# Nanobody design against bacterial gluconokinase

Target, bacterial gluconokinase: MLNTSKVFVVMGISGTGKSTVGKMLAKKLKINFYDGDDFHPKENIQKMSTGKALNDEDRHGWLVELNTLAKKQKFMGAVIACSALKQKYRDTLAQDMGTDLIFVHLEGSFELVKSRLENRKGHFMPVKLLQSQFDSLEPPKDAITVSVAENPDKILKAILKKLSISDKQSG

Starting nanobody, numbered sequentially along the chain: QVQLQESGGGLVQAGGSLRLSCKASGIDLSETSMTWYRQAPGKERELVALITKGGLTHTVDSVKGRFTISRDNVQNTVYLEMNNLKPEDTAVYYCNAYDFEGDISYWGQGTQVTVSS

A model of the two together, with the target as the first chain:
């Protein structure tokens, strides 16, 4: 129904449910879901797995790959999960996409996200690392922002409602 | 606390096969990129195979067609199937889990593979 000429980037801090909400959105819209973490060049994987931080040049190549994906999926639509915490990352992701790429920002308070990560089986993130992500976040001004305080079904409904409102206003 | 434990190593004759396992606790492997590395005596640790969060795999040219990486999310375990082993494959094999959300890497303690000629 809401198909097919839009690419959605579901972004946010760790623990906000980007993959879960992204997959649900993709299923509802009948378009493919892609996890941005699957698109790192092998050189980035090697660097990260050996304990070295990626610099902006390393991230740039990865983000260009995701932009290439977005362009390829422009006609059919797609949902891409990517943290995309800084504006310059979002600028690269959206290069030459205009209004065909929409950021969906999953927003949660530090305490809510911390609680969710602590309750997630098999996952551990030190509070210091979570704080670093919050410090890095440059909140998007042009995104559809939804709170993750709700359950996933309500989060999805909120996204769809805002897409419908935005669609009517532009159309 | 995150723990990765490799098993399945040992001594094998050239041409033989082994399956390495890496069982994780404290981390959900379906949310990570998993990599097998190896380190031969006197050499640097090198990537052998990886499996992405979404299940895409890559193996390096030196083991392409002989080694296969896979993951069982129910058992929270990653495997390395090693066939047609050569003396050059002799090394300590390490599994690595990279957590993209935490920007942090976890290592197992390694398992020895020795391939006799």
């Amino acid at each position: 129904m809401l198909n097919t000429s839009k690419v959605f980037v579901v972004m946010g801090i760790s623990g906000t449910g980007k993959s879960t909400v992204g997959k649900m959105l993709a299923k509802k819209l009948k378009i493919n879901f892609y996890d941005g973490d699957d698109f790192h060049p092998k050189e980035n994987i090697q660097k990260m797995s050996t304990g070295k931080a990626l610099n902006d040049e390393d991230r740039h190549g990865w983000l260009v790959e995701l932009n290439t994906l977005a362009k390829k999926q422009k006609f059919m639509g797609a949902v891409i999960a990517c943290s995309a915490l800084k504006q310059k990352y979002r600028d690269t992701l959206a290069q030459d996409m205009g209004t065909d790429l929409i950021f969906v920002h999953l927003e949660g308070s530090f305490e809510l996200v911390k609680s969710r990560l602590e309750n997630r089986k098999g996952h551990f993130m030190p509070v210091k690392l979570l704080q670093s992500q919050f410090d890095s976040l440059e909140p998007p001004k042009d995104a559809i922002t939804v709170s993750v305080a709700e359950n996933p079904d309500k989060i999805l409904k909120a996204i769809l409602k805002k897409l419908s409102i935005s669609d009517k206003q532009s159309g | 606390q995150v723990q990765l434990q490799e098993s399945g190593g040992g001594l094998v004759q050239a041409g033989g096969s082994l399956r390495l396992s890496c069982k994780a606790s404290g981390i959900d492997l379906s949310e990570t990129s998993m990599t097998w590395y190896r380190q031969a005596p006197g050499k640097e640790r090198e990537l052998v195979a990886l499996i992405t969060k979404g299940g895409l795999t890559h193996t390096v040219d030196s083991v392409k067609g002989r080694f296969t990486i896979s993951r069982d999310n129910v058992q929270n375990t990653v495997y390395l199937e090693m066939n047609n082993l050569k003396p050059e494959d002799t090394a300590v094999y390490y599994c690595n889990a990279y957590d993209f959300e935490g920007d942090i890497s976890y290592w197992g303690q390694g398992t020895q593979v020795t391939v006799s000629s």

Every structure and effect described here comes from computational prediction rather than measurement.

## Position 100 and the neighbouring loops

Once phenylalanine 100 to threonine and glycine 102 to proline are introduced in the binder's CDR3, the predicted interaction weakens sharply. Phe100 lies against target Asp37, His40, Ile45 and Met48, while Gly102 only grazes target Met125 and Leu129. The variant has no reliable binding mode. Threonine may cover too little of the ring's patch, or proline may distort the loop, and the pair does not separate these explanations. The starting sequence remains the working design.

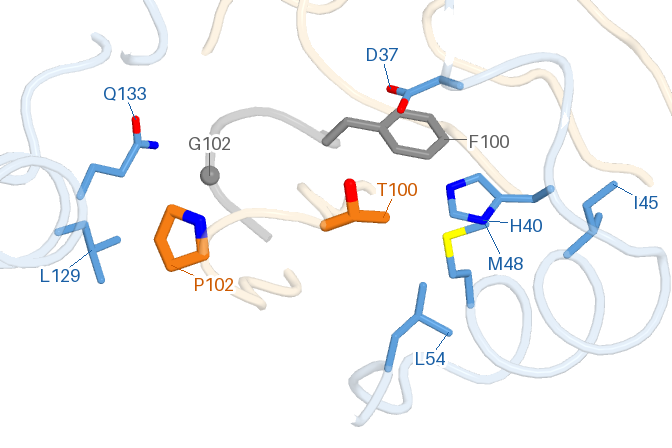
Phenylalanine 100 to threonine and glycine 102 to proline near target Asp37, His40, Ile45, Met48 and Leu129, with old side chains gray, new ones orange and target residues blue. Only one of the repeated predictions is pictured each time, with dashes for its possible hydrogen bonds; the text follows the consensus of the predictions, so the two can differ.

With serine 33 to leucine in CDR1, predicted binding gets worse. The serine hardly reaches target Ile45, whereas leucine packs against both Ile45 and Ser49, and binder Asp103 gains a salt bridge to target Arg59. However, binder Leu47 leaves target Gln46, and binder Thr52 and Lys53 each lose a contact with target Asp38. The longer side chain may win its packing by displacing its neighbours, and it is dropped.

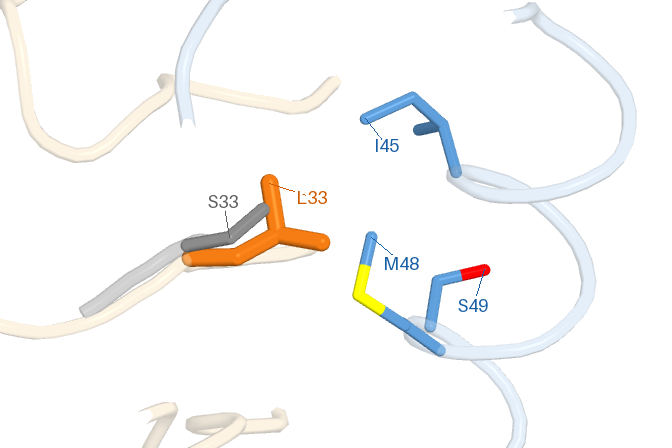
Serine 33 to leucine beside target Ile45, Met48 and Ser49.

Next is glycine 54 to tryptophan in CDR2. Predicted affinity falls steeply. Gly54 hydrogen-bonds through its backbone to target Asp38, and with tryptophan the complex can no longer be placed with confidence. A bulky indole probably fits poorly where the backbone approaches a carboxylate so closely. Glycine stays.

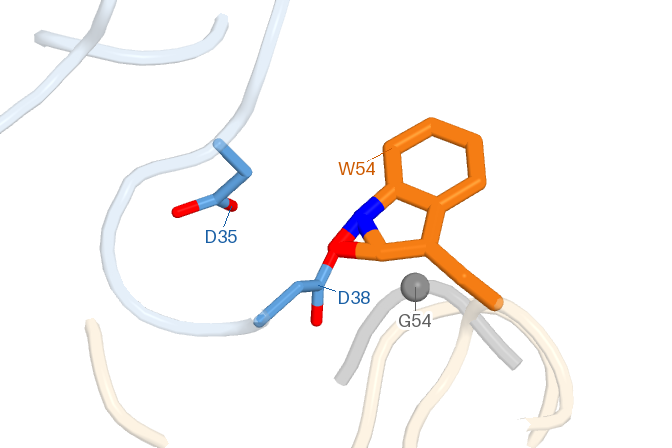
Glycine 54 to tryptophan near target Asp35 and Asp38.

The short version for phenylalanine 100 to tyrosine is that the model expects better binding. The ring keeps target Asp37 and Met48 but gives up His40 and Ile45. Binder Glu101 gains a hydrogen bond to the backbone of target Gly15, while binder Thr52 loses its hold on target Asp38 and binder Tyr37 stops packing on target Ser49. A hydroxyl may suit this partly polar patch, though the contacts alone do not explain the gain. Tyr100 enters the working design.

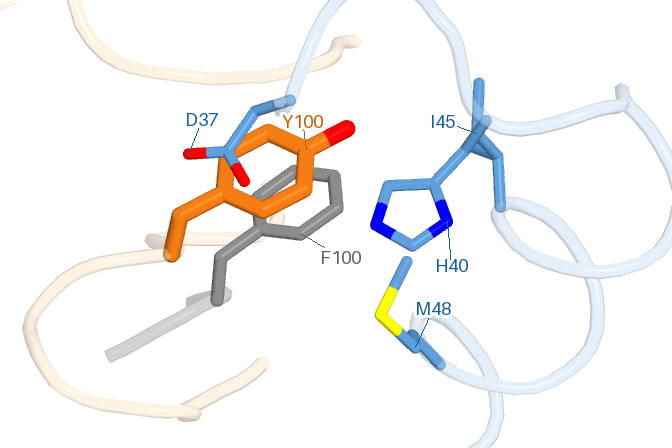
Phenylalanine 100 to tyrosine among target Asp37, His40, Ile45 and Met48.

When glycine 54 to alanine and tyrosine 100 to leucine come in together, the modelled interaction becomes far weaker. No dependable pose remains to show what becomes of the backbone bond from 54 to target Asp38, or of the packing of 100 on target Asp37 and Met48. Alanine could strain the CDR2 turn, and branched leucine could fit the ring's site badly. Neither is kept.

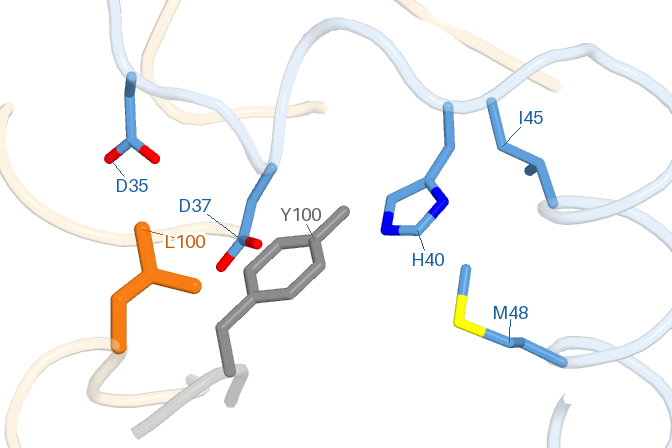
Tyrosine 100 to leucine near target Asp37, His40, Ile45 and Met48.

## The returning strand of CDR3

As for glycine 102 to isoleucine with serine 105 to proline, predicted binding gets better. Where glycine offered almost nothing, Ile102 packs on target Leu117 and Met125, and binder Ile104 now meets target Leu129. Pro105 gives up the serine's hydrogen bond to the backbone of target Ser49 but packs on Ser49 and Gly51. The bond from binder Glu101 to target Gly15 also goes. Added hydrophobic burial and a stiffer loop are both plausible reasons for the gain, and the two substitutions are carried forward together.

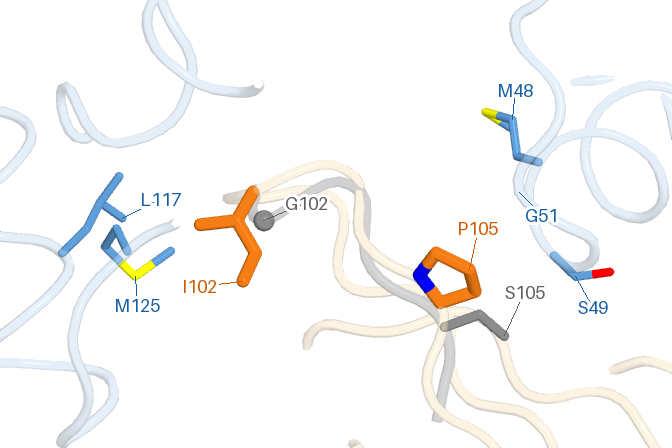
Serine 105 to proline and glycine 102 to isoleucine, with target Met48, Ser49, Gly51, Leu117 and Met125.

Tyrosine 106 to asparagine follows, and computed affinity drops heavily. Tyr106 makes only glancing contact with target His123, yet the variant has no convincing pose. So small a contact does not account for the loss. The ring may instead support the shape of CDR3, and the working design retains it.

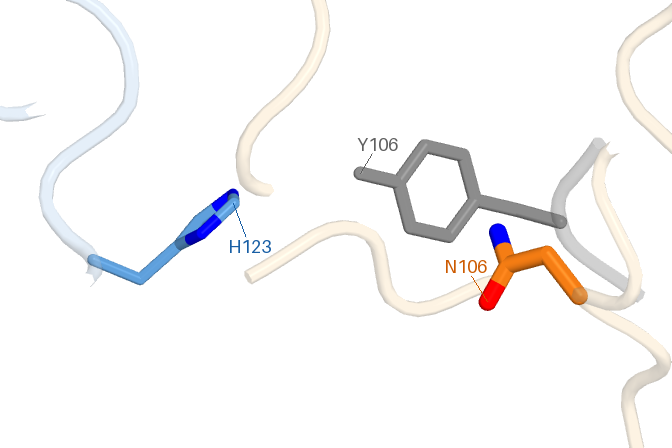
Tyrosine 106 to asparagine near target His123, with the variant laid onto the earlier design's pose.

## CDR2 and the contacts around it

For threonine 52 to arginine with aspartate 103 to glutamate, the forecast is better binding. Thr52 only brushes target Asp38 and Ile45. Arginine reaches far enough to hydrogen-bond to the backbone of target His40 and lay its chain against Ile45, and its charge should suit this acidic neighbourhood. Position 103 stays at the fringe of target Gln133 with either acid. The contacts point toward Arg52, although it is not tested alone, and both join the working design.

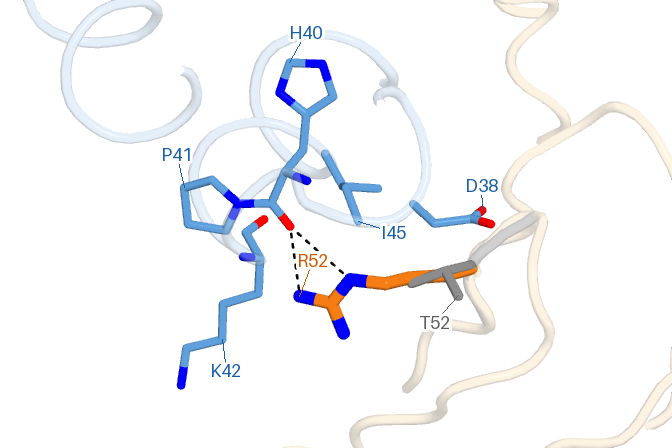
Threonine 52 to arginine beside target Asp38, His40, Pro41, Lys42 and Ile45.

Once threonine 32 to valine is introduced in CDR1, the predicted interaction is essentially unaltered. Neither side chain keeps a steady contact with the target, which fits the indifference to swapping a hydroxyl for a methyl. Elsewhere, binder Tyr98 gains packing on target Ser49, while binder Glu101 and Ile104 lose theirs on target Lys121 and Leu129. Thr32 stays.

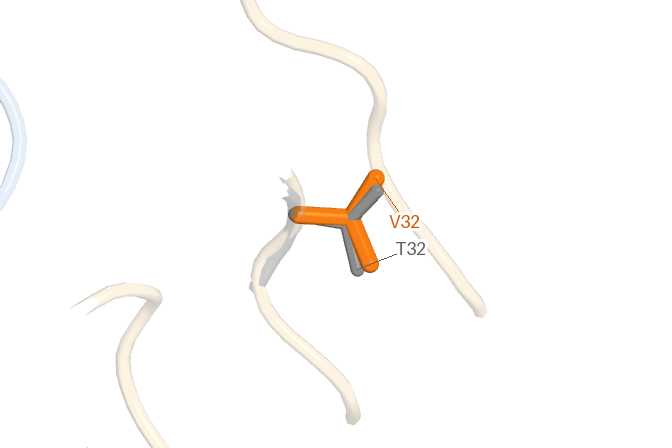
Threonine 32 to valine, with no target residue close enough to be drawn.

With glycine 54 to asparagine and tyrosine 100 to methionine, modelled binding stays about where it was. Asn54 preserves the backbone bond to target Asp38 and adds packing against it, while Met100 covers target Asp37 and Met48 as tyrosine does. Asparagine readily adopts turn conformations otherwise favored by glycine, and flexible methionine can apparently stand in for a ring. A gain at one site could be hiding a loss at the other. The working design is unchanged.

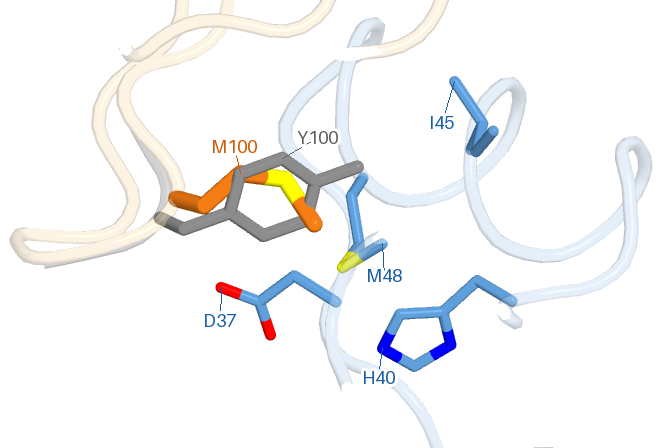
Tyrosine 100 to methionine among target Asp37, His40, Ile45 and Met48.

Next come tyrosine 100 to phenylalanine and tyrosine 106 to lysine. Predicted affinity is much worse. The pose shifts, and Phe100 extends beyond target Asp37 and Met48 to His40, Asn44, Ile45 and Leu54, while Lys106 has no stable target contact. Binder Asp99 loses its salt bridge to target Lys121 and ends up near the like charge of target Asp37. Both substitutions undo features that earlier single changes support, so both may contribute, despite the wider packing at 100. Both tyrosines stay.

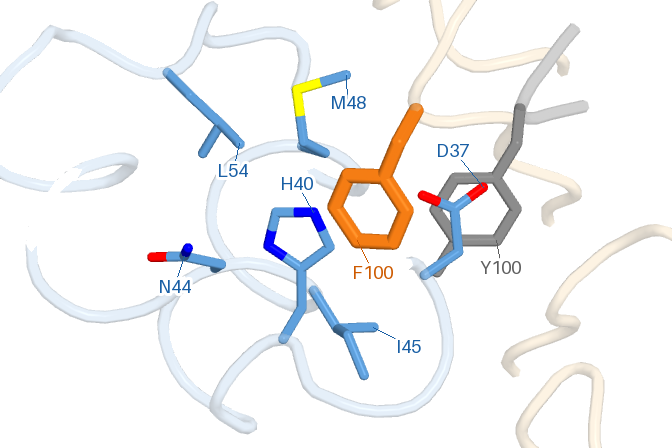
Tyrosine 100 to phenylalanine with target Asp37, His40, Asn44, Ile45, Met48 and Leu54.

In short, glycine 54 to lysine with CDR3's asparagine 96 to serine is predicted to bind far worse. Lys54 keeps the backbone bond to target Asp38 and packs against it, but neighbouring binder Lys53 loses its salt bridge to target Asp37. The shorter Ser96 scarcely reaches target Ser49, where asparagine both packs and hydrogen-bonds to the backbone. Either lost anchor could matter, and the pair is set aside.

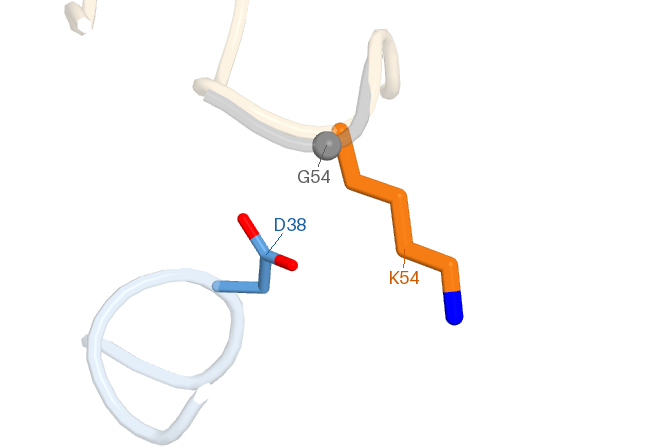
Glycine 54 to lysine beside target Asp38.

Once serine 33 to valine and glycine 54 to asparagine are introduced, the predicted interaction strengthens. Val33 turns a marginal contact with target Ile45 into packing, and Asn54 again adds side-chain contact to the backbone bond with target Asp38. Binder Arg52 trades its packing on Ile45 for a hydrogen bond to the Asp38 backbone, and binder Lys53 also bonds to Asp38 through its own backbone. Compact valine may fill a space that leucine overfills, though its share of the gain cannot be separated from asparagine's. Both enter the working design.

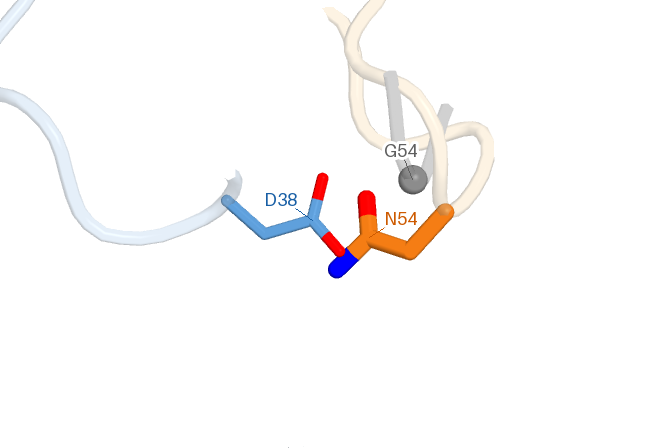
Glycine 54 to asparagine beside target Asp38.

## The base of CDR3 and the rim of CDR2

When it comes to asparagine 96 to leucine with proline 105 to arginine, computed binding gets worse. Leu96 still packs on target Ser49 but has no amide to bond with its backbone. Arg105 extends the proline's contact with Ser49 to target Thr50 and Gly51, yet binder Tyr37 loses its hydrogen bond to Ser49. The extra packing seems a poor exchange for those polar contacts, and neither substitution is adopted.

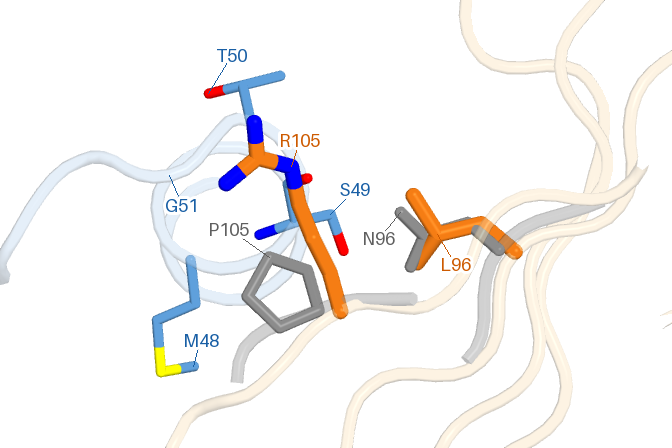
Proline 105 to arginine and asparagine 96 to leucine along target Met48, Ser49, Thr50 and Gly51.

Asparagine 54 to tyrosine is then paired with tyrosine 98 to arginine. Expected affinity declines severely. In the working design, Asn54 holds target Asp38 and Tyr98 lies on target Met48 and Ser49, but the variant yields no trustworthy complex. A ring at 54 recalls the tryptophan result, and a charge at 98 may sit badly against methionine. Both are discarded.

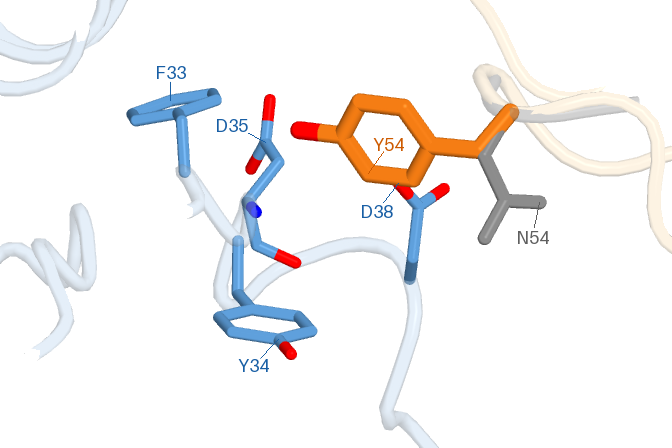
Asparagine 54 to tyrosine near target Phe33, Tyr34, Asp35 and Asp38, with the variant laid onto the earlier design's pose.

The prediction for tyrosine 98 to alanine with proline 105 to glutamine is much worse binding. Alanine loses the ring's contacts with target Met48 and Ser49. Gln105 keeps the packing on Ser49 and adds a hydrogen bond to the Met48 backbone, but the pose moves. Binder Val33 leaves target Ile45, and binder Asp99 again approaches target Asp37. The ring at 98 may help seat the whole interface, though this pair does not isolate it. The working design stands.

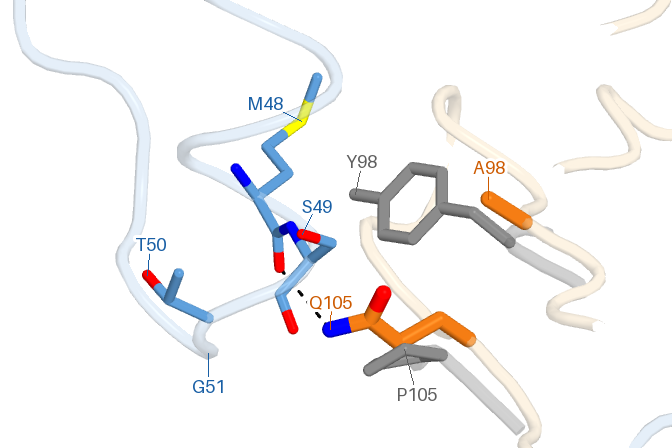
Proline 105 to glutamine and tyrosine 98 to alanine near target Met48, Ser49, Thr50 and Gly51.

After histidine 58 to aspartate in CDR2 and proline 105 to alanine, the modelled interaction persists much as before. Asp58 packs on target Lys42 as histidine does, with no salt bridge appearing despite the opposite charges. Ala105 keeps the contact with target Ser49, suggesting that proline's rigidity is not essential here. Neither is carried forward.

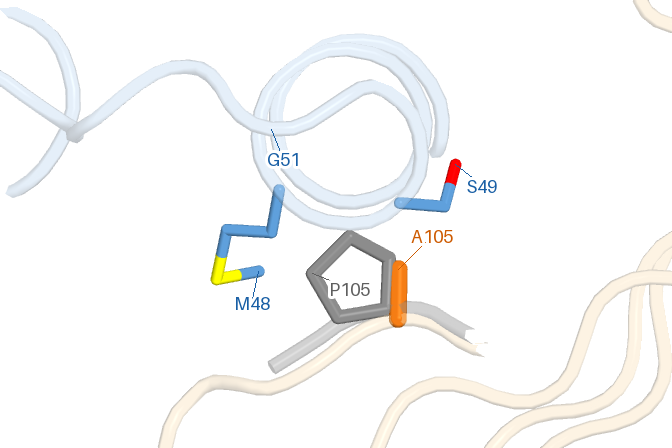
Proline 105 to alanine beside target Met48, Ser49 and Gly51.

With tyrosine 98 to glycine and proline 105 to aspartate, predicted binding gets far worse. The original residues cover target Met48 and Ser49 between them, and the variant finds no credible pose. Glycine removes the ring and loosens the backbone, while aspartate brings a charge to an uncharged stretch of the target. Either could be responsible, and both are dropped.

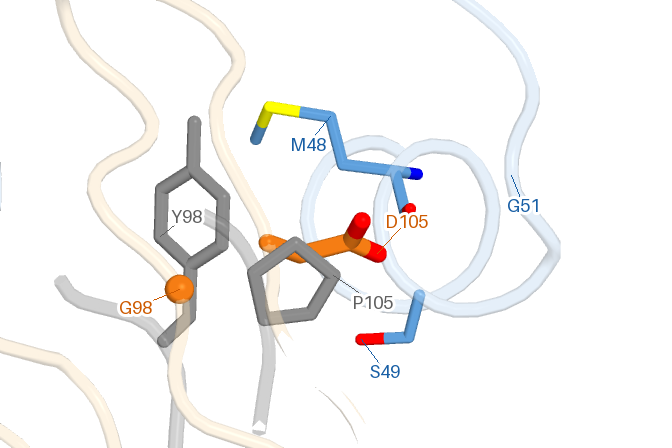
Proline 105 to aspartate and tyrosine 98 to glycine near target Met48, Ser49 and Gly51.

## The interface as a whole

The best design overall is the working design reached with serine 33 to valine and glycine 54 to asparagine. It also carries Arg52, Tyr100, Ile102, Glu103 and Pro105, and is predicted to bind far better than the start, with a confidently modelled interface.

Its sequence: QVQLQESGGGLVQAGGSLRLSCKASGIDLSETVMTWYRQAPGKERELVALIRKNGLTHTVDSVKGRFTISRDNVQNTVYLEMNNLKPEDTAVYYCNAYDYEIEIPYWGQGTQVTVSS

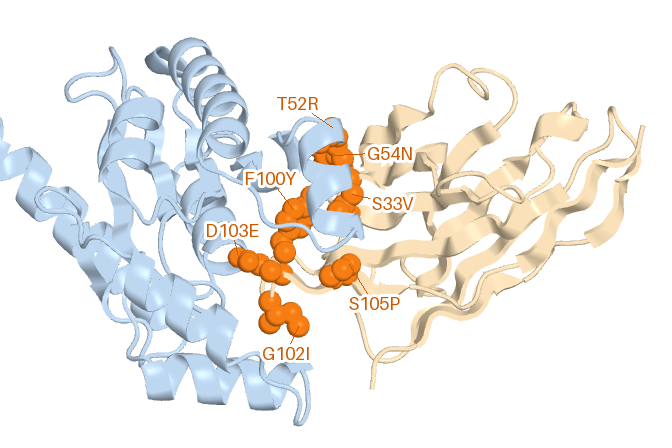
The whole final complex, with the target pale blue, the binder pale orange and side chains that differ from the start as orange spheres.

At the target's acidic patch, the predictions favor a basic, hydrogen-bonding CDR2. Binder Lys53 pairs with target Asp35 and Asp37, Arg52 bonds to the backbone of target Asp38 and His40, and position 54 holds Asp38. Asparagine or glycine suits 54, whereas tryptophan is strongly disfavored, as are the pairs containing alanine, lysine or tyrosine there.

Along target Ile45 to Thr50, they favor close packing backed by hydrogen bonds. That means compact valine rather than leucine at binder position 33, tyrosine at 98 and 100, and Asn96 and framework Tyr37 bonding to target Ser49. Methionine at 100 and alanine at 105 appear tolerated. Every variant that replaces Asn96 or Tyr98 fares worse, although each carries a second substitution.

On the far side of CDR3, the favored design sets binder Asp99 and Glu101 against target Lys121, with Glu101 also pairing with target Arg120. Hydrophobic Ile102 rests on target Pro126, and Glu103 packs on target Leu129. The predictions argue against removing binder Tyr106, despite its slight target contact, and against adding bulk at the cost of these salt bridges and hydrogen bonds.